# Editing a minibinder against ADP-ribosylation/crystallin J1

The surface this binder covers on ADP-ribosylation/crystallin J1 is mostly loops, rich in aromatic side chains and prolines, with a few helical residues alongside.

The target sequence: MNNTTILFRPIGQKELDLIVASSYTAFPPRLAYQPIFYPVLNEAYAVQIARDWNTKDQASSYVDYVTKFRVKKDFLDQYTVQTVGSSQHQEYWIPTEELAEFNANIIGKIEIIAEFRADEEKC

The starting minibinder, 69 residues long: QSEPELIAEVYEILRREIIRLIRERKGNRALNNFVLRILLKYPVPSFIVFKLVEEILKEQGSPVDQPLN

The site includes a target loop around Pro35 and Ile36, a helix bearing Tyr45 and Ile49, and scattered residues from Gln82 to Glu97. All structures and outcomes here are computed, so experiments might show something different. Each mutant is made from the best design so far, called the parent sequence.

## L39V

Leu39, in the binder's second helix, becomes the smaller valine. The starting design has no dependable placement on the target, so its contacts are unknown. How does the mutant compare with the parent sequence? It is predicted to bind comparably. Its placement remains uncertain, and the edit is set aside.

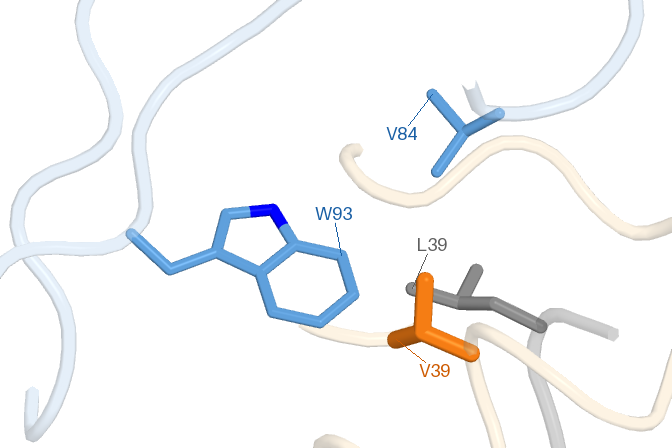
L39V near target Val84 and Trp93, with the old side chain gray, the new one orange and target residues blue. These views use one predicted model apiece and draw its polar contacts as dashes; the description keeps to bonds found in a majority of the models.

## N32T

Asn32, in the same helix and also without known contacts, becomes threonine. Does predicted binding get better or worse? Most likely neither. Exchanging these small polar side chains leaves the binder unsettled, and the parent sequence stands.

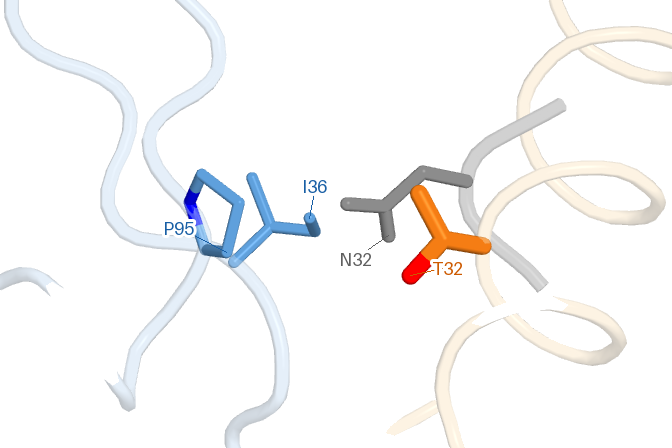
N32T near target Ile36 and Pro95.

## K58F

In the third helix, Lys58, whose partners are likewise unknown, becomes phenylalanine. Is binding tighter, looser or the same? About the same, the model says. No reliable binding mode emerges, so Lys58 stays.

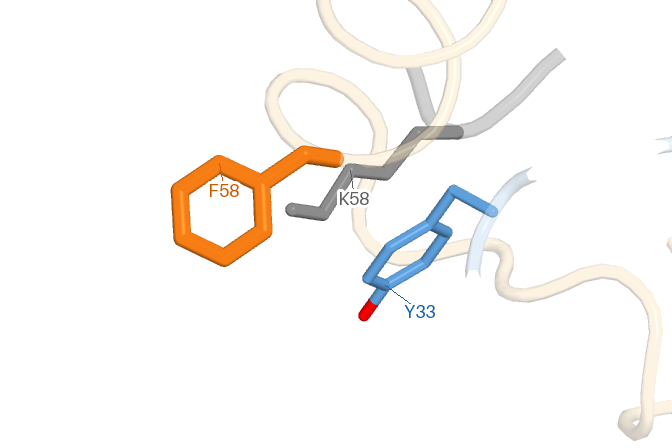
K58F beside target Tyr33.

## N32R+L39V

Still on the unplaced starting design, Asn32 becomes arginine and Leu39 becomes valine. How does this pair fare against the parent sequence? It is predicted to bind better.

The binder now takes a defined position. Its Arg32 lies against target Ile36 and Pro95 and forms a salt bridge with Glu97, while its Val39 rests on target Trp93. Since L39V alone made little difference, the arginine appears necessary, though valine may help it. Both edits carry forward.

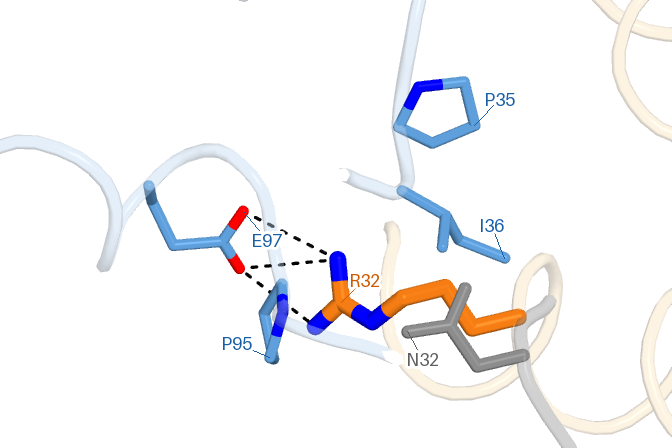
N32R among target Pro35, Ile36, Pro95 and Glu97.

## R32W

Tryptophan replaces Arg32, which touches target Ile36 and Pro95 and pairs with Glu97. Should we expect better or worse binding? Worse, most likely. The model can no longer place the binder reliably. Tryptophan offers plenty of surface but no positive charge, which suggests that the salt bridge matters. Arg32 stays.

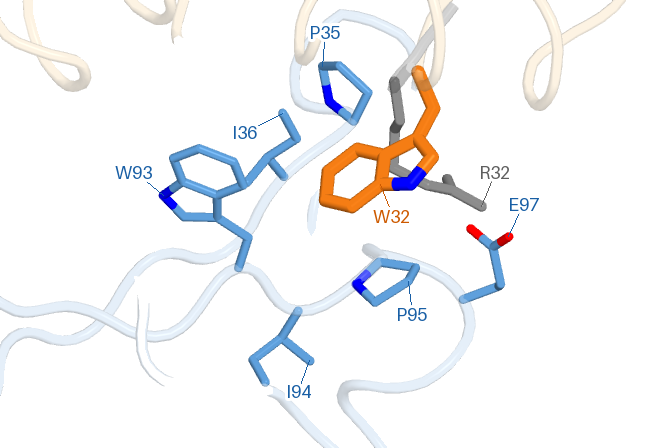
R32W with target Pro35, Ile36, Trp93, Pro95 and Glu97.

## V35I

Val35, a second-helix residue with no consistent target contact, becomes isoleucine. Tighter, looser or unchanged? Much tighter, by prediction. The binder's Ile35 meets target Pro35 and Ile36, so one extra carbon probably closes a gap between nonpolar surfaces. The edit joins the parent sequence.

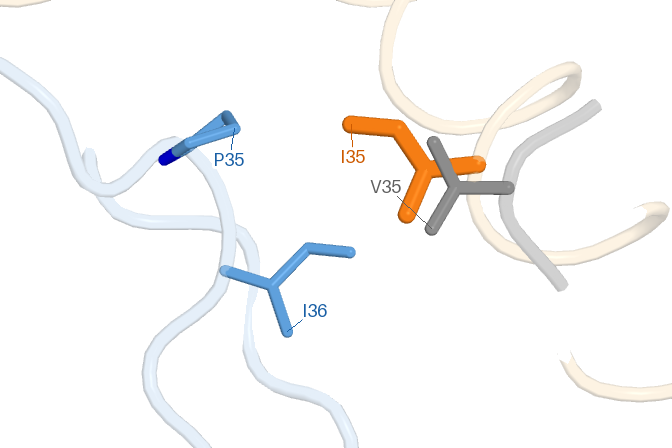
V35I beside target Pro35 and Ile36.

## F47H

Phe47, in the third helix, sits against target Tyr38, Ile49 and Trp53. How does histidine compare there? It is predicted to bind far worse.

His47 keeps Tyr38 and Ile49 but loses Trp53, while binder Ser46 picks up target Val84. A smaller, more polar ring seems a poor match for this hydrophobic patch, and the edit is dropped.

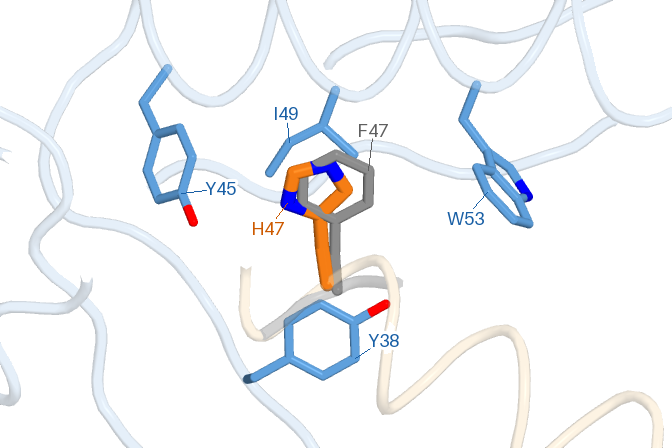
F47H among target Tyr38, Tyr45, Ile49 and Trp53.

## F50M

One turn along, methionine replaces Phe50, which contacts target Ile36, Tyr38 and Trp93. Does modelled binding improve or decline? It most likely declines.

Met50 keeps the same partners, but other contacts rearrange: binder Val39 and Ser46 gain target Val84, for example, while binder Leu40 loses target Trp93. A flexible chain may fill this aromatic space less well than a flat ring. Phe50 is retained.

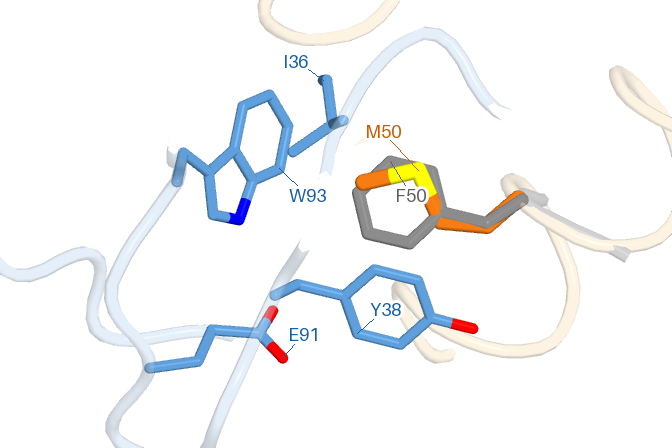
F50M with target Ile36, Tyr38, Glu91 and Trp93.

## L36Y

The binder's Leu36, which leans from the second helix onto target Ile36 and Trp93, becomes tyrosine. What is the verdict on binding? About the same, as computed. Tyrosine touches the same residues, so the position seems to accept a ring without profiting from it. Leu36 stays.

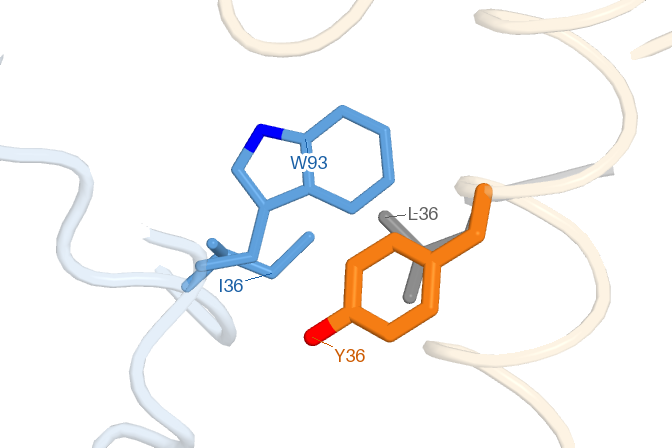
L36Y beside target Ile36 and Trp93.

## V39L+F47H

Val39, resting on target Trp93, reverts to leucine, and Phe47, against target Tyr38, Ile49 and Trp53, becomes histidine. How does the mutant measure up to the parent sequence? Its predicted binding is far weaker.

The binder shifts. Leu39 still meets Trp93, and His47 touches target Ile49 and hydrogen bonds to Tyr45, but binder Glu54 leaves target Gln34. Histidine is the likely culprit given its effect alone, although leucine's share is unknown. Neither edit is kept.

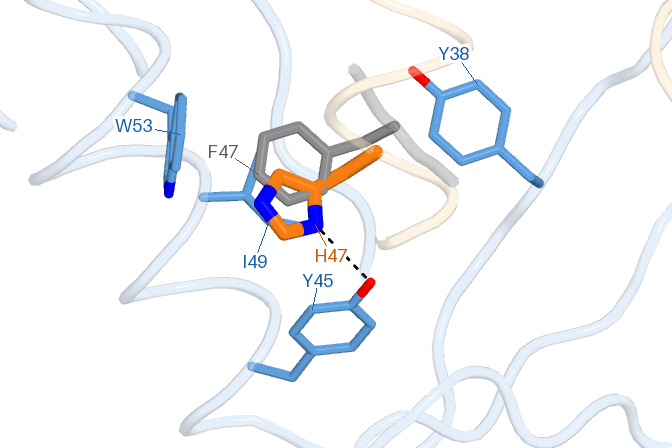
The F47H edit of this pair, with target Tyr38, Tyr45, Ile49 and Trp53.

## L40R

Leu40, another second-helix contact for target Trp93, becomes arginine. Is binding expected to get better or worse? Better, most likely.

Arg40 stays against Trp93 and adds a hydrogen bond to target Gln82. Its long carbon stem plausibly does leucine's job while its tip reaches a polar partner. Elsewhere, binder Ser46 gains target Val84 and binder Asp65 gains target Arg30 and Ala32, though the hydrogen bond from binder Glu54 to target Gln34 goes. The edit carries forward.

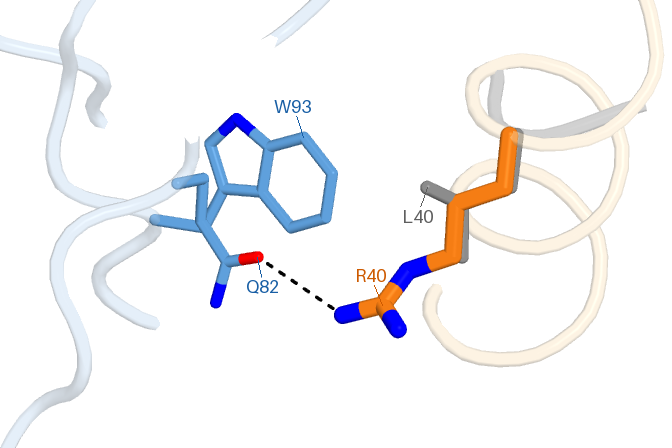
L40R beside target Gln82 and Trp93.

## R32H+R40Q

Histidine replaces Arg32, which now touches target Pro35, Ile36, Pro95 and Glu97, and glutamine replaces Arg40, the partner of target Gln82 and Trp93. Tighter, looser or the same? Far looser, in the model.

His32 keeps the nonpolar contacts and hydrogen bonds to the Pro35 backbone, but the salt bridge is gone. Gln40 only grazes Gln82. Either loss could explain the drop, and both arginines stay.

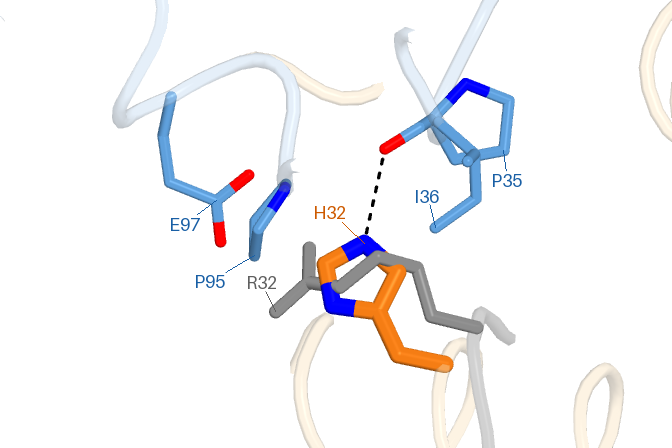
R32H among target Pro35, Ile36, Pro95 and Glu97.

## F47H+L68F

Phe47, now against target Tyr45, Ile49 and Trp53, becomes histidine, while Leu68, a binder loop residue with no lasting contact, becomes phenylalanine. How does this compare with the parent sequence? It is predicted to bind far worse.

Phe68 reaches target Ala32, but His47 loses Tyr45, and binder Arg32, Val53 and Leu57 come away from target Pro35. The new loop contact apparently cannot offset the histidine, so the pair is discarded.

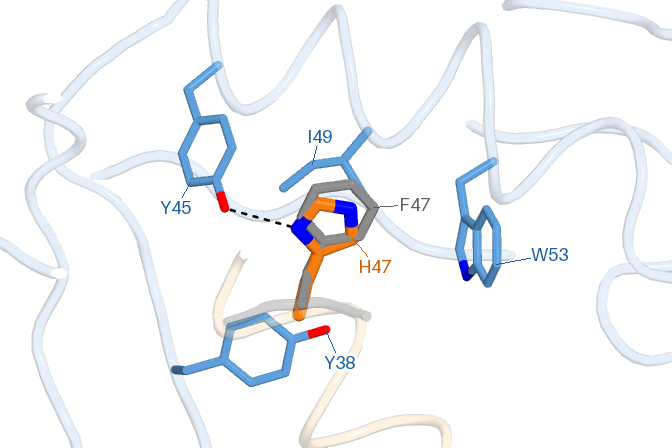
F47H shown with target Tyr38, Tyr45, Ile49 and Trp53.

## Q66E

Gln66, in the binder's tail, has no regular partner on the target. Does glutamate there help or hurt predicted binding? It most likely hurts.

Glu66 finds no partner either, so its own contacts do not explain the result. Neighboring Asp65 loses target Arg30 and Ala32, perhaps because adjacent negative charges unsettle the loop. Gln66 is retained.

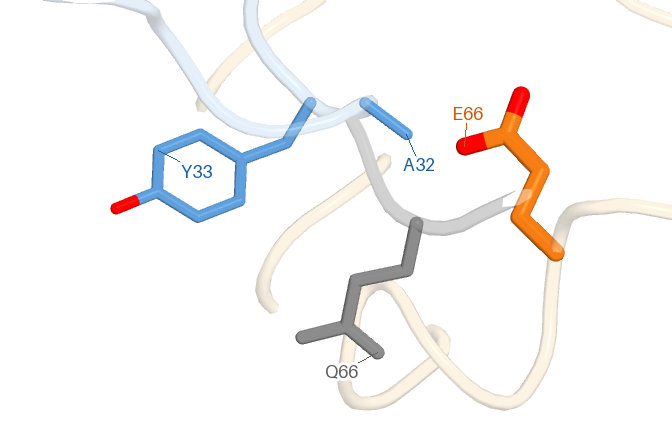
Q66E near target Ala32 and Tyr33, with the old binder overlaid on the new pose.

## F47H+Q66E

This mutant combines histidine at Phe47, the partner of target Tyr45, Ile49 and Trp53, with glutamate at the unengaged Gln66. Does the grip tighten, loosen or hold? It is predicted to loosen.

His47 touches target Tyr38 and Ile49 and hydrogen bonds to Asp52, while binder Asp65 again loses its contacts. That new bond might be why the drop is milder than in the earlier histidine-47 mutants. The parent sequence stands.

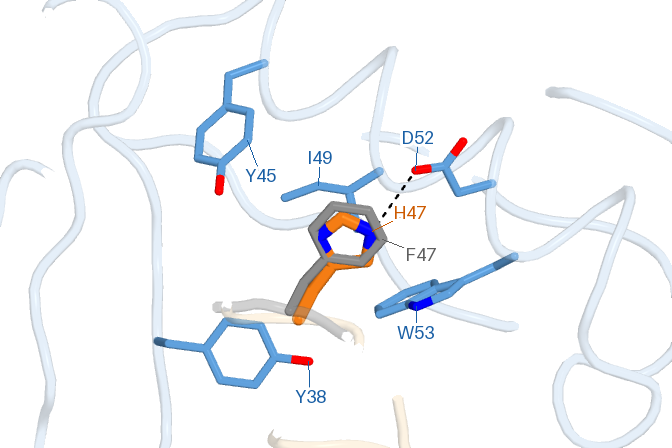
F47H with target Tyr38, Tyr45, Ile49, Asp52 and Trp53.

## F47H+F50L

Phe47, on target Tyr45, Ile49 and Trp53, becomes histidine, and Phe50, on target Ile36, Tyr38 and Trp93, becomes leucine. Where does this leave the binder relative to the parent sequence? Its computed binding is far worse.

The binder shifts, with His47 holding only Trp53 and Leu50 losing Ile36. Reduced hydrophobic coverage is a plausible cause, though leucine's contribution cannot be separated. Neither edit is adopted.

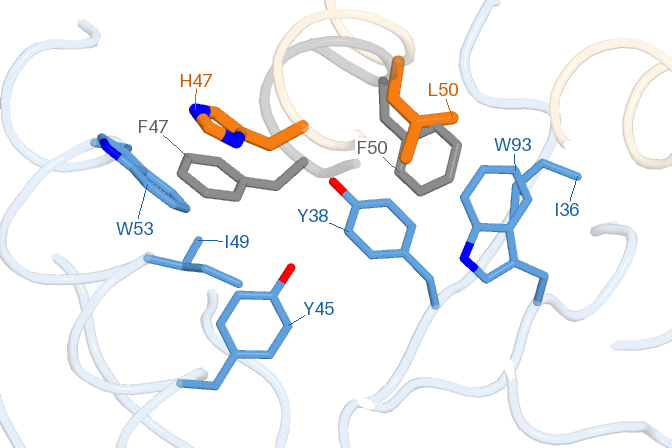
F47H+F50L among target Ile36, Tyr38, Tyr45, Ile49, Trp53 and Trp93.

## What this target wants from a binder

The best design carries N32R+V35I+L39V+L40R and is predicted to bind far better than the start, with a confidently modelled interface.

Its sequence: QSEPELIAEVYEILRREIIRLIRERKGNRALRNFILRIVRKYPVPSFIVFKLVEEILKEQGSPVDQPLN

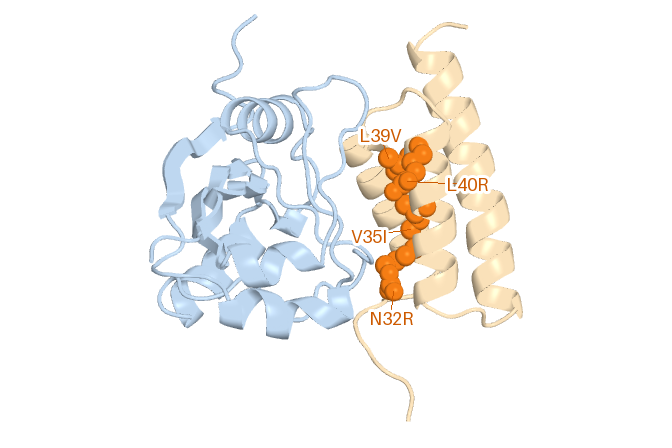
The final complex, with the target pale blue, the binder pale orange and side chains that differ from the start as orange spheres.

On the binder's second helix, the predictions favor a nonpolar center flanked by arginines. Arg32 pairs with target Glu97, and Arg40 reaches target Gln82 while lying on Trp93. Between them, Ile35 covers target Pro35 and Ile36, and binder Leu36 and Val39 meet target Trp93. Position 36 also tolerates tyrosine.

On the third helix, they favor phenylalanine at 47, for target Tyr45, Ile49 and Trp53, and at 50, for target Ile36, Tyr38 and Trp93. The binder's tail extends the interface along the target loop, where binder Val64 makes a backbone hydrogen bond to target Ala32.

The predictions argue most consistently against histidine at binder position 47. They also disfavor the shorter valine at 35, methionine at 50, tryptophan at 32, glutamate at 66, and trading both arginines for shorter polar side chains.